# Edits to a nanobody designed against LolA

The target was the outer membrane lipoprotein carrier protein LolA from Flavobacteriaceae, possibly a single domain of it. The binder was a 113-residue nanobody, numbered sequentially rather than by an antibody scheme.

Target sequence: MKNIIQTTFSIFIFLVICNSYGQKNYKFDKIVNNTFSTKYIPNQKHTNLFNTEDDSYHMQIYYSNDSLVSRIFDTKENIVHYFYIDKADSLKLKFIKTKSLKKFVKDYKFEFSEIKENKGSKEVIFKILNNRDKRIAKYKLKIKETEKKLFSIFKLSSLETLLFTEIIPSKNFLILKAKGINTNGKFVEYKLDSIEDINLNVELPE

Starting nanobody: QVQLQESGGGLVQAGGSLRLSCAASGNTSGIFMMGWYRQAPGKEREFVAAIIGSVLKYYADSVKGRFTISRDNAKNTVYLQMNSLKPEDTAVYYCASNGGRYWGQGTQVTVSS

Modelled complex:
Amino acid sequence: MKNIIQTTFSIFIFLVICNSYGQKNYKFDKIVNNTFSTKYIPNQKHTNLFNTEDDSYHMQIYYSNDSLVSRIFDTKENIVHYFYIDKADSLKLKFIKTKSLKKFVKDYKFEFSEIKENKGSKEVIFKILNNRDKRIAKYKLKIKETEKKLFSIFKLSSLETLLFTEIIPSKNFLILKAKGINTNGKFVEYKLDSIEDINLNVELPE
Amino acid sequence: QVQLQESGGGLVQAGGSLRLSCAASGNTSGIFMMGWYRQAPGKEREFVAAIIGSVLKYYADSVKGRFTISRDNAKNTVYLQMNSLKPEDTAVYYCASNGGRYWGQGTQVTVSS
């Protein structure tokens, strides 16, 4: 009786796990280009695609040697999907593989100042504190108030160590520029270069 | 569901310039990549240039430094500015997108010596 029950339970768990790796469908409604700079590596160009209604995933596109490649980071399933952009006979995303993504959740607190207007520019101070309320990062943000939650565009593209950590500002805004000292004590700059509406659906093979 | 229309080809002397245009129509909201291919007589179609969004640009080595791809965000139109043209650039030029399965008729570029 006990062995039969455990066998049945093990079969059920296996079937659930297999279904979790079934077909996955990713929808993107924004394509964004930004420039990211550090003291030693200025003017890094980044291209990312987002779903403004689901910040559990986003897509990077980048050029590696002679190939266009992309990755979809999925923090809900803790996986990353790899693609290349096939240029041989048409412009296509070609699936390569799926790998596990190491989950690393930070026990941090996040503070956003009131919006301050200065010469037609709207600014917010964004602070990251540890669990003992010590400030470990500070950013001066130039923002545009929006109806949609667009902070995730900056977070997912430029706060990579916080990929698994939820950050919810009290107000909705788009980050146009950010300057500050990150959690590693390094000066960084972010500039939004373009944001465009798209309607892209990426379906994975089984 | 996406239709692509190329224009701007013609006959030009070596060292000259041409500007190709490609207008996308239909359900264009899913287009995030557009580009140019070319096919010379007796040769396979080859990649020329691509633009992702409106900023990220890529070129075949044979045209890098001579050709410039750009995109007009308001019009769903991609352009290929072709400078310092060579007889080897003679081909039918085709527009492509990530949303299109169809090749248009193309636009002929002929570079004479």

The target site combined hydrophobic strand residues, including Ile31, Leu49, Ile61, Leu68, Ile85, Leu93 and Leu200, with a loop from Lys87 to Leu91 and polar groups such as Tyr63, Glu196 and Asn199. The starting nanobody met it mainly through CDR1, CDR2 and the framework residues Tyr37 and Phe47.

All structures and binding outcomes were computed, and none was tested experimentally. Each variant was made from and compared with the best design so far, called the template, and its edits were carried forward only if predicted binding improved. Edited residues always belong to the binder.

## Gly35 to Ser and Gly53 to Ile

Gly35 to Ser and Gly53 to Ile were examined together, and predicted binding was greatly diminished. In the template, Gly35 of CDR1 grazed target Leu91, and Gly53 of CDR2 lay near target Ile31 and Glu196. The variant had no reliable binding pose. Either glycine may have provided necessary room or backbone freedom, but the pair could not show which.

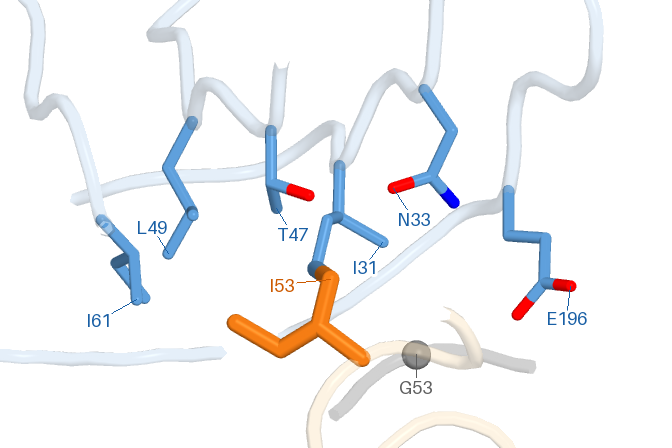
Gly53 to Ile near target Ile31, Asn33 and Glu196, with the old side chain gray, the new one orange and target residues blue. Each close-up shows one of several predicted models, with close polar atoms joined by dashes; the text goes by what most predictions agree on, which may be fewer bonds.

## Met34 to Tyr and Ser97 to Tyr

Met34 to Tyr in CDR1 and Ser97 to Tyr in CDR3 left the binder about as potent as the template in the prediction. Both original residues only brushed target Leu91, and the rings stayed peripheral, Tyr34 by Leu91 and Tyr97 by target Ser90. Binder Tyr58 and Gly99 gained hydrogen bonds to the target loop while binder Tyr37 lost part of its hold there, changes that may have offset each other.

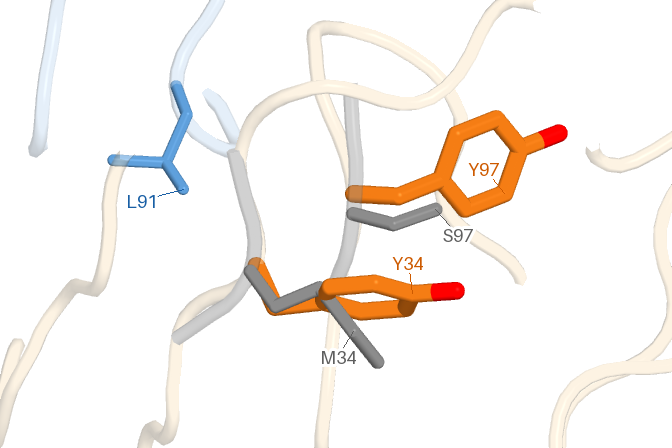
Met34 to Tyr and Ser97 to Tyr, with target Leu91.

## Gly35 to Leu and Gly53 to Arg

With Gly35 to Leu and Gly53 to Arg, predicted binding went down sharply. Both glycines had approached the target only lightly, and with bulky side chains in their place no dependable complex was modelled. Arginine could in principle have paired with target Glu196, but crowding at either position may have outweighed any such attraction.

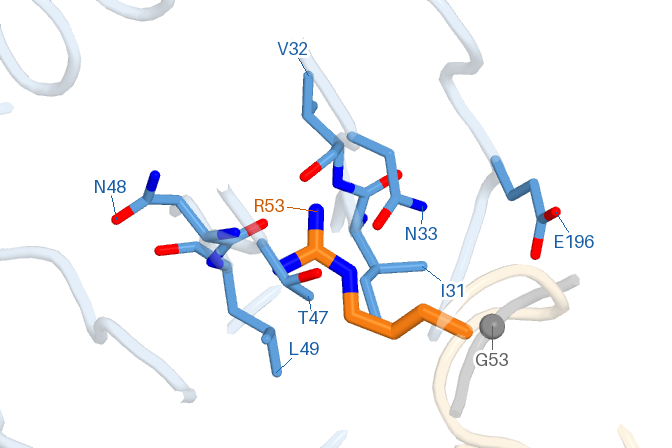
Gly53 to Arg, laid onto the template's pose, near target Ile31, Asn33, Thr47 and Glu196.

## Met33 to Ile and Gly53 to Tyr

Where Met33 to Ile and Gly53 to Tyr were made, predicted affinity was roughly preserved. Met33 in CDR1 had rested against target Ile85 and Leu91, whereas the shorter isoleucine reached only Leu91. Tyr53 added packing against target Ile31 and Ile198, and binder Ser29 lost its backbone hydrogen bond to target Asn199. Position 53 could thus hold a large residue, making Gly35 the likelier source of the earlier losses.

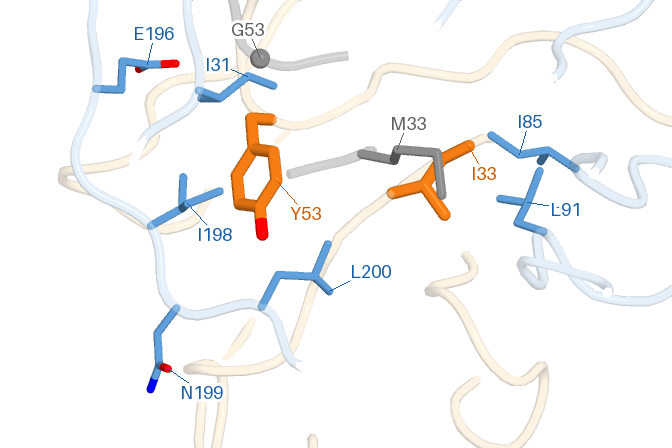
Met33 to Ile and Gly53 to Tyr, with target Ile31, Ile85, Leu91 and Ile198.

## Ala50 to Gln

Ala50 to Gln was examined alone and greatly diminished predicted binding. The methyl group of this CDR2 alanine had sat against target Leu91, and the glutamine variant could not be placed on the target with confidence. A longer, polar side chain probably suited neither the space nor the hydrophobic surroundings.

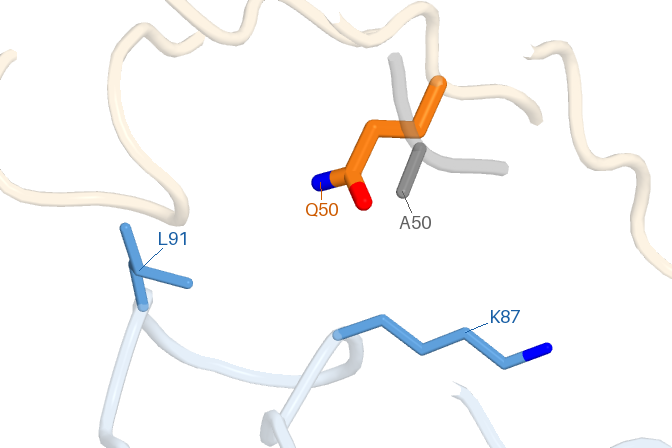
Ala50 to Gln, with target Lys87 and Leu91.

## Arg101 to Pro

Arg101 to Pro rendered the binder more potent in the prediction, and this variant became the template. The CDR3 arginine had made no consistent contact, and proline only skimmed target Ser90, so contacts did not explain the gain. Proline restricts the backbone and may have steadied the short loop, although removing a positive charge could also have mattered.

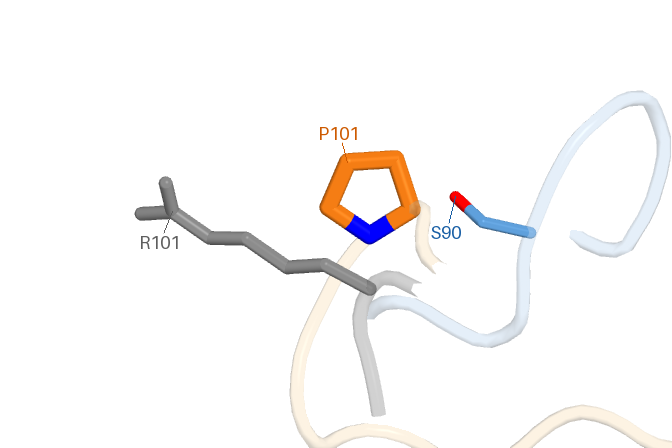
Arg101 to Pro, with target Ser90.

## Ser29 to Gly and Phe32 to Leu

With the CDR1 edits Ser29 to Gly and Phe32 to Leu, predicted binding stayed about level. Position 29 lightly touched target Asn199 before and after. Phe32 had spanned target Leu49, Leu93 and Leu200, while leucine kept only Leu200. A smaller hydrophobic group appeared sufficient, but the Pro101 template was retained.

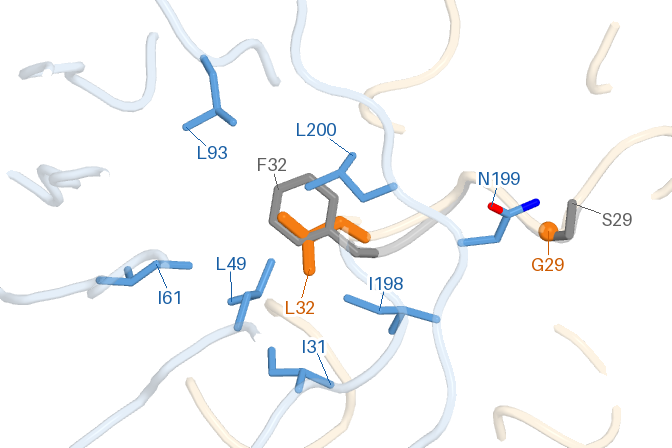
Phe32 to Leu and Ser29 to Gly, with target Leu49, Leu93, Asn199 and Leu200.

## Leu56 to Gly

When Leu56 was changed to Gly, predicted affinity slipped. This CDR2 leucine had covered target Thr47 and Ile61, whereas glycine merely grazed target Asn33. The binder shifted, with its Phe32 leaving target Leu93 for Ile31 and Ile61, and its Met33 and Tyr58 losing target Lys92 and Lys87, respectively. The leucine probably both buried hydrophobic surface and helped set the binding orientation.

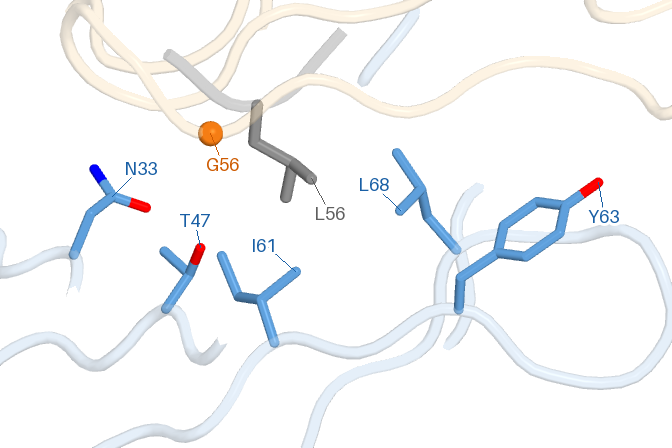
Leu56 to Gly, with target Asn33, Thr47 and Ile61.

## Phe32 to Pro and Ser54 to Arg

Phe32 to Pro and Ser54 to Arg together greatly diminished predicted binding. Proline kept target Leu200 and gained Ile198 but gave up Leu49 and Leu93. In CDR2, Ser54 had hydrogen-bonded to target Glu196 through both backbone and side chain; arginine kept the backbone bond and formed a salt bridge. That charge pair did not rescue the variant, which may have suffered from a distorted CDR1, the bulk of arginine, or both.

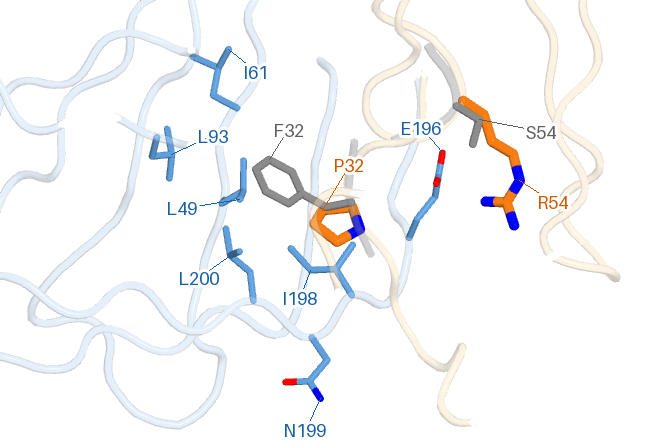
Phe32 to Pro and Ser54 to Arg, with target Leu49, Leu93, Glu196, Ile198 and Leu200.

## Phe32 to His and Ser97 to Arg

Phe32 to His with Ser97 to Arg rendered the binder less potent in the prediction. Histidine lay against target Ile198 and Leu200, without the phenylalanine's contacts to Leu49 and Leu93. Arg97, like serine, hardly touched target Leu91, and binder Ile52 lost target Ile61. A polar ring may have fitted the hydrophobic patch poorly, though the added charge could also have been responsible.

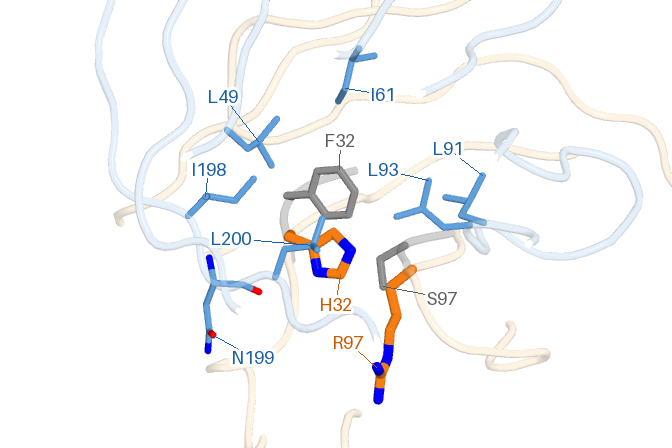
Phe32 to His and Ser97 to Arg, with target Leu49, Leu91, Leu93, Ile198 and Leu200.

## Gly35 to Asp and Val55 to Ile

With Gly35 to Asp and Val55 to Ile, predicted binding fell steeply, and no credible pose emerged. Val55 in CDR2 had leaned on target Asn33, and isoleucine was a conservative replacement. Aspartate introduced a charge where glycine had bordered target Leu91, making it the more plausible cause, although neither edit was isolated.

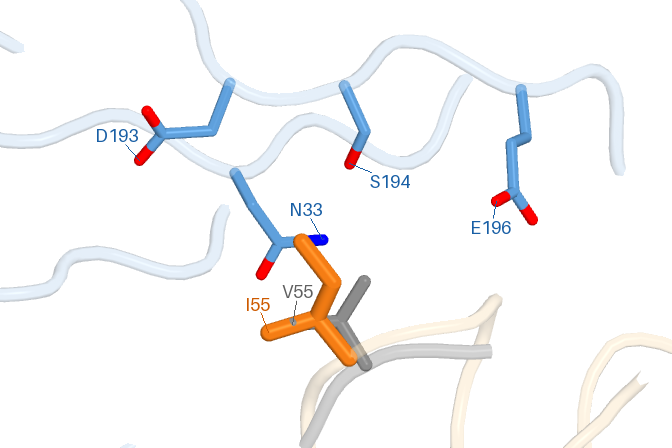
Val55 to Ile, with target Asn33, Ser194 and Glu196.

## Asn98 to Glu

Where Asn98 to Glu was made in CDR3, predicted affinity climbed, and the edit joined Pro101 in the template. Asparagine had brushed target Leu91 and Leu200; glutamate brushed only Leu91 and formed no salt bridge. Elsewhere, binder Gly30 and Gly99 gained backbone hydrogen bonds to target Asn199 and Leu91, respectively, and binder Phe32 took over target Ile61 from Ile52. The benefit was therefore probably indirect, through the seating of the loops.

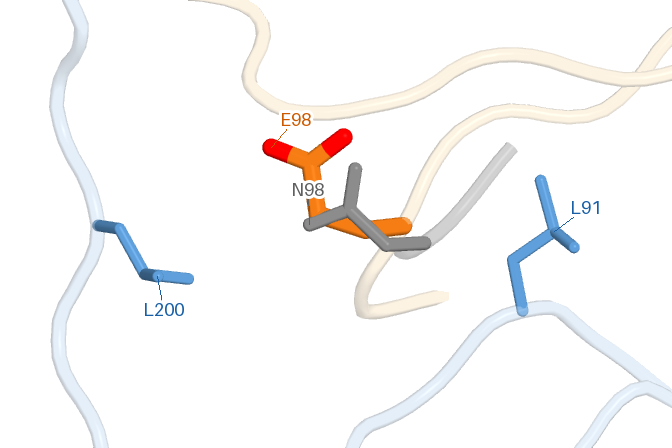
Asn98 to Glu, with target Leu91 and Leu200.

## Gly35 to Asp and Glu98 to Asp

Gly35 to Asp, now combined with Glu98 to Asp, greatly diminished predicted binding. Asp35, like glycine, only grazed target Leu91, while the shorter Asp98 lost steady contact with the target. Binder Gly99 lost its bond to Leu91, and binder Met33 left target Lys92. Shortening residue 98 may have contributed, but every variant that replaced Gly35 had shown a large loss, whatever the accompanying edit.

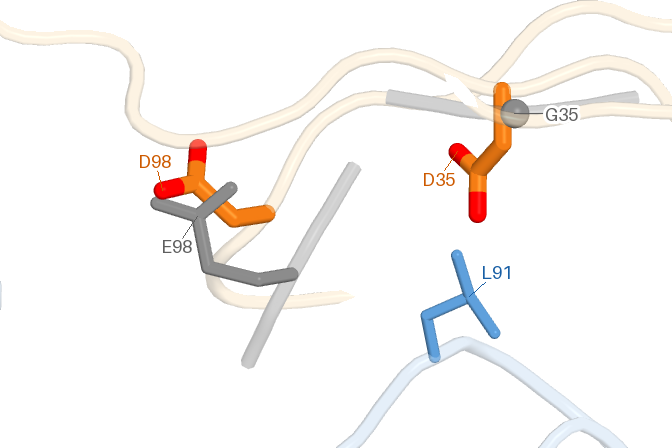
Gly35 to Asp and Glu98 to Asp, with target Leu91.

## Phe32 to Leu

Phe32 to Leu on its own left the binder about equally potent in the prediction and was not adopted. Leucine kept target Leu49 and Leu200, lost Ile61 and Leu93, and gained Ile198, while binder Ile52 returned to Ile61. As in the earlier leucine variant, hydrophobic character seemed to matter more here than an aromatic ring.

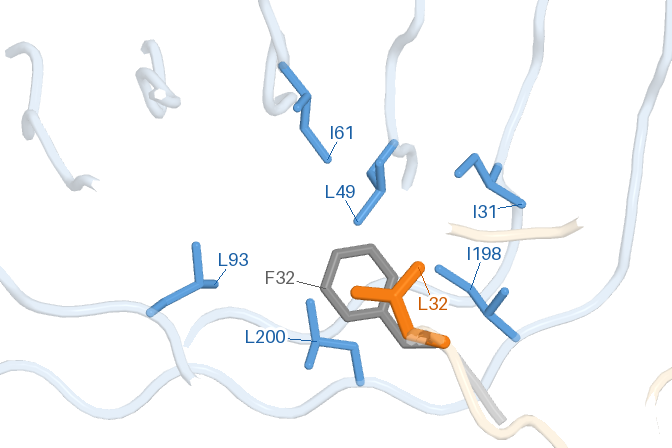
Phe32 to Leu, with target Leu49, Ile61, Leu93, Ile198 and Leu200.

## Ser54 to Asn

With Ser54 to Asn, predicted binding went down. The asparagine side chain still hydrogen-bonded to target Glu196, but the bond from the binder's backbone was lost. Serine's short reach probably allowed its hydroxyl and backbone to engage the glutamate at once, an arrangement the longer amide did not reproduce.

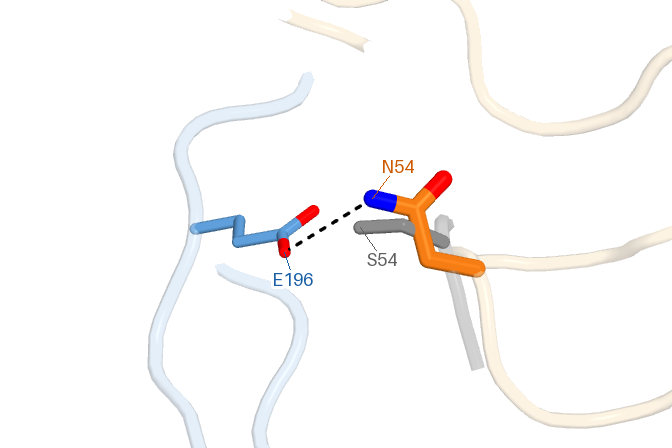
Ser54 to Asn, with target Glu196.

## Met34 to Thr and Gly99 to Leu

Where Met34 to Thr and Gly99 to Leu were made, predicted affinity was essentially preserved. Threonine, like methionine, made only marginal contact with target Leu91. Leu99 lost the glycine's backbone hydrogen bond to Leu91 and made no lasting contact of its own. That bond thus seemed dispensable, and unlikely to account alone for the gain from Glu98.

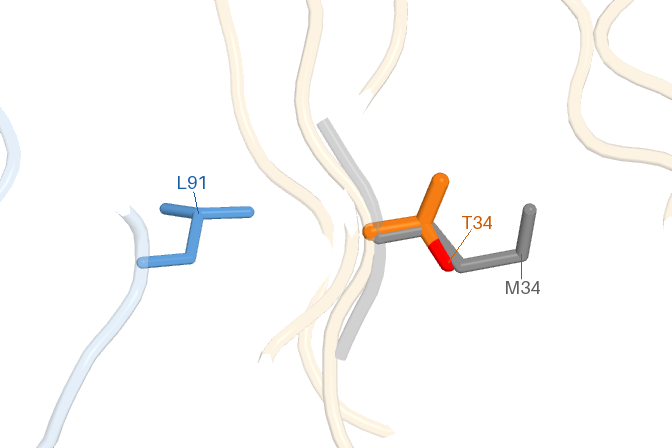
Met34 to Thr, with target Leu91.

## Gly53 to Ala and Ser54 to Gly

Gly53 to Ala and Ser54 to Gly together diminished predicted binding. Alanine turned a light touch on target Ile31 into packing, but Gly54 lost the serine's hydrogen bonds to target Glu196. Binder Arg71 formed a salt bridge with that glutamate instead, and binder Gly30 lost its bond to target Asn199. Given the asparagine result, removal of Ser54 was the likelier cause.

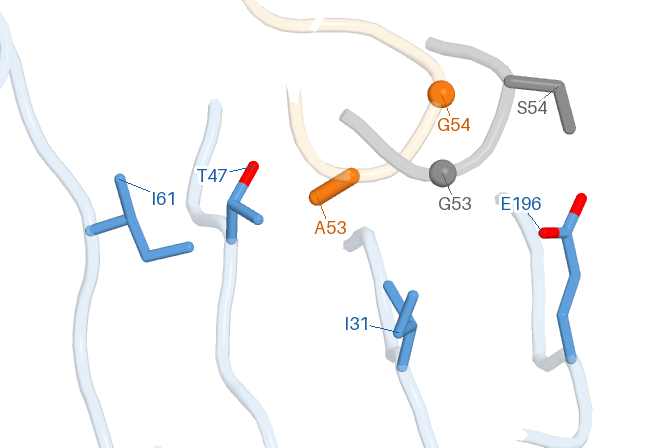
Gly53 to Ala and Ser54 to Gly, with target Ile31 and Glu196.

## Tyr58 to Asp and Ser97 to Trp

Tyr58 to Asp with Ser97 to Trp rendered the binder more potent in the prediction, and both edits were kept. Tyr58 in CDR2 had packed against target Tyr63, Leu68 and Lys87. Aspartate retained Leu68, hydrogen-bonded to Tyr63 and formed a salt bridge with Lys87. Trp97, like serine, only skimmed target Leu91, and binder Gly99 lost its backbone bond there. The complementary polar contacts of Asp58 offered the clearer explanation, but a contribution from tryptophan could not be excluded.

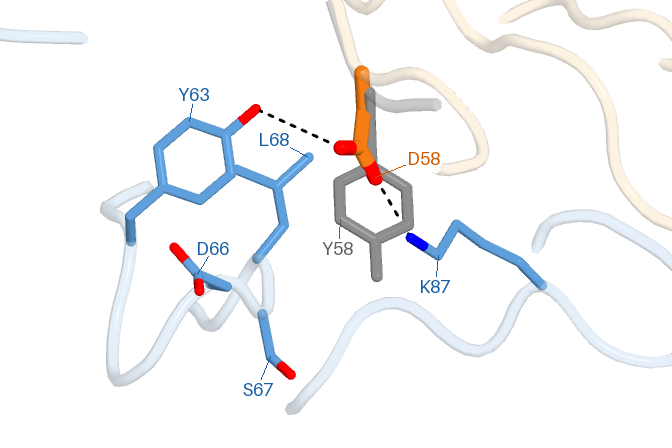
Tyr58 to Asp, with target Tyr63, Leu68 and Lys87.

## Final design and what the predictions favored

The best design carried Tyr58 to Asp, Ser97 to Trp, Asn98 to Glu and Arg101 to Pro. Its interface was modelled with confidence, and its predicted binding was far better than that of the starting nanobody.

Final nanobody: QVQLQESGGGLVQAGGSLRLSCAASGNTSGIFMMGWYRQAPGKEREFVAAIIGSVLKDYADSVKGRFTISRDNAKNTVYLQMNSLKPEDTAVYYCAWEGGPYWGQGTQVTVSS

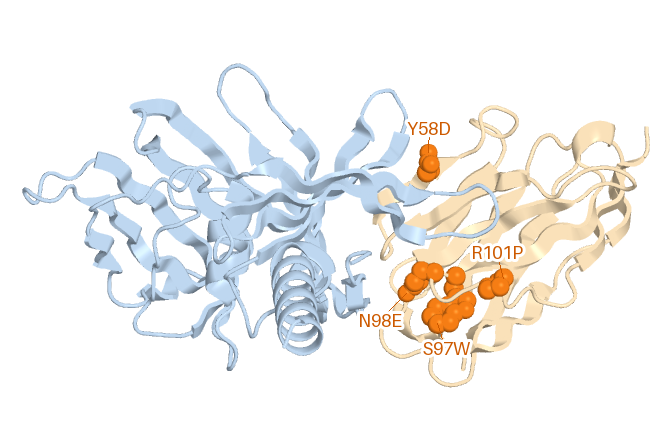
The whole final complex, with the target pale blue, the binder pale orange and side chains that differ from the start as orange spheres.

The predictions favored hydrophobic side chains over the target's strands: Phe or Leu at binder position 32 against Leu49 and Leu200, and Leu56 against Thr47 and Ile61. Around target Leu91 they favored a small Gly35 and Ala50, with Met or Ile at position 33. Binder Tyr37 and Phe47 held the adjoining target loop, although neither was varied.

Among polar contacts, the predictions favored binder Ser54, bonding to target Glu196 through backbone and hydroxyl, and Asp58, tested only alongside Trp97, facing target Tyr63 and Lys87. In CDR3 they favored Glu98 and Pro101 despite little direct contact, while positions 34 and 99 appeared tolerant.

The predictions argued against glutamine at position 50, removing the side chain of Leu56, and replacing Ser54. On evidence from paired edits only, they also argued against any of the side chains tried at position 35 and against proline or histidine at position 32.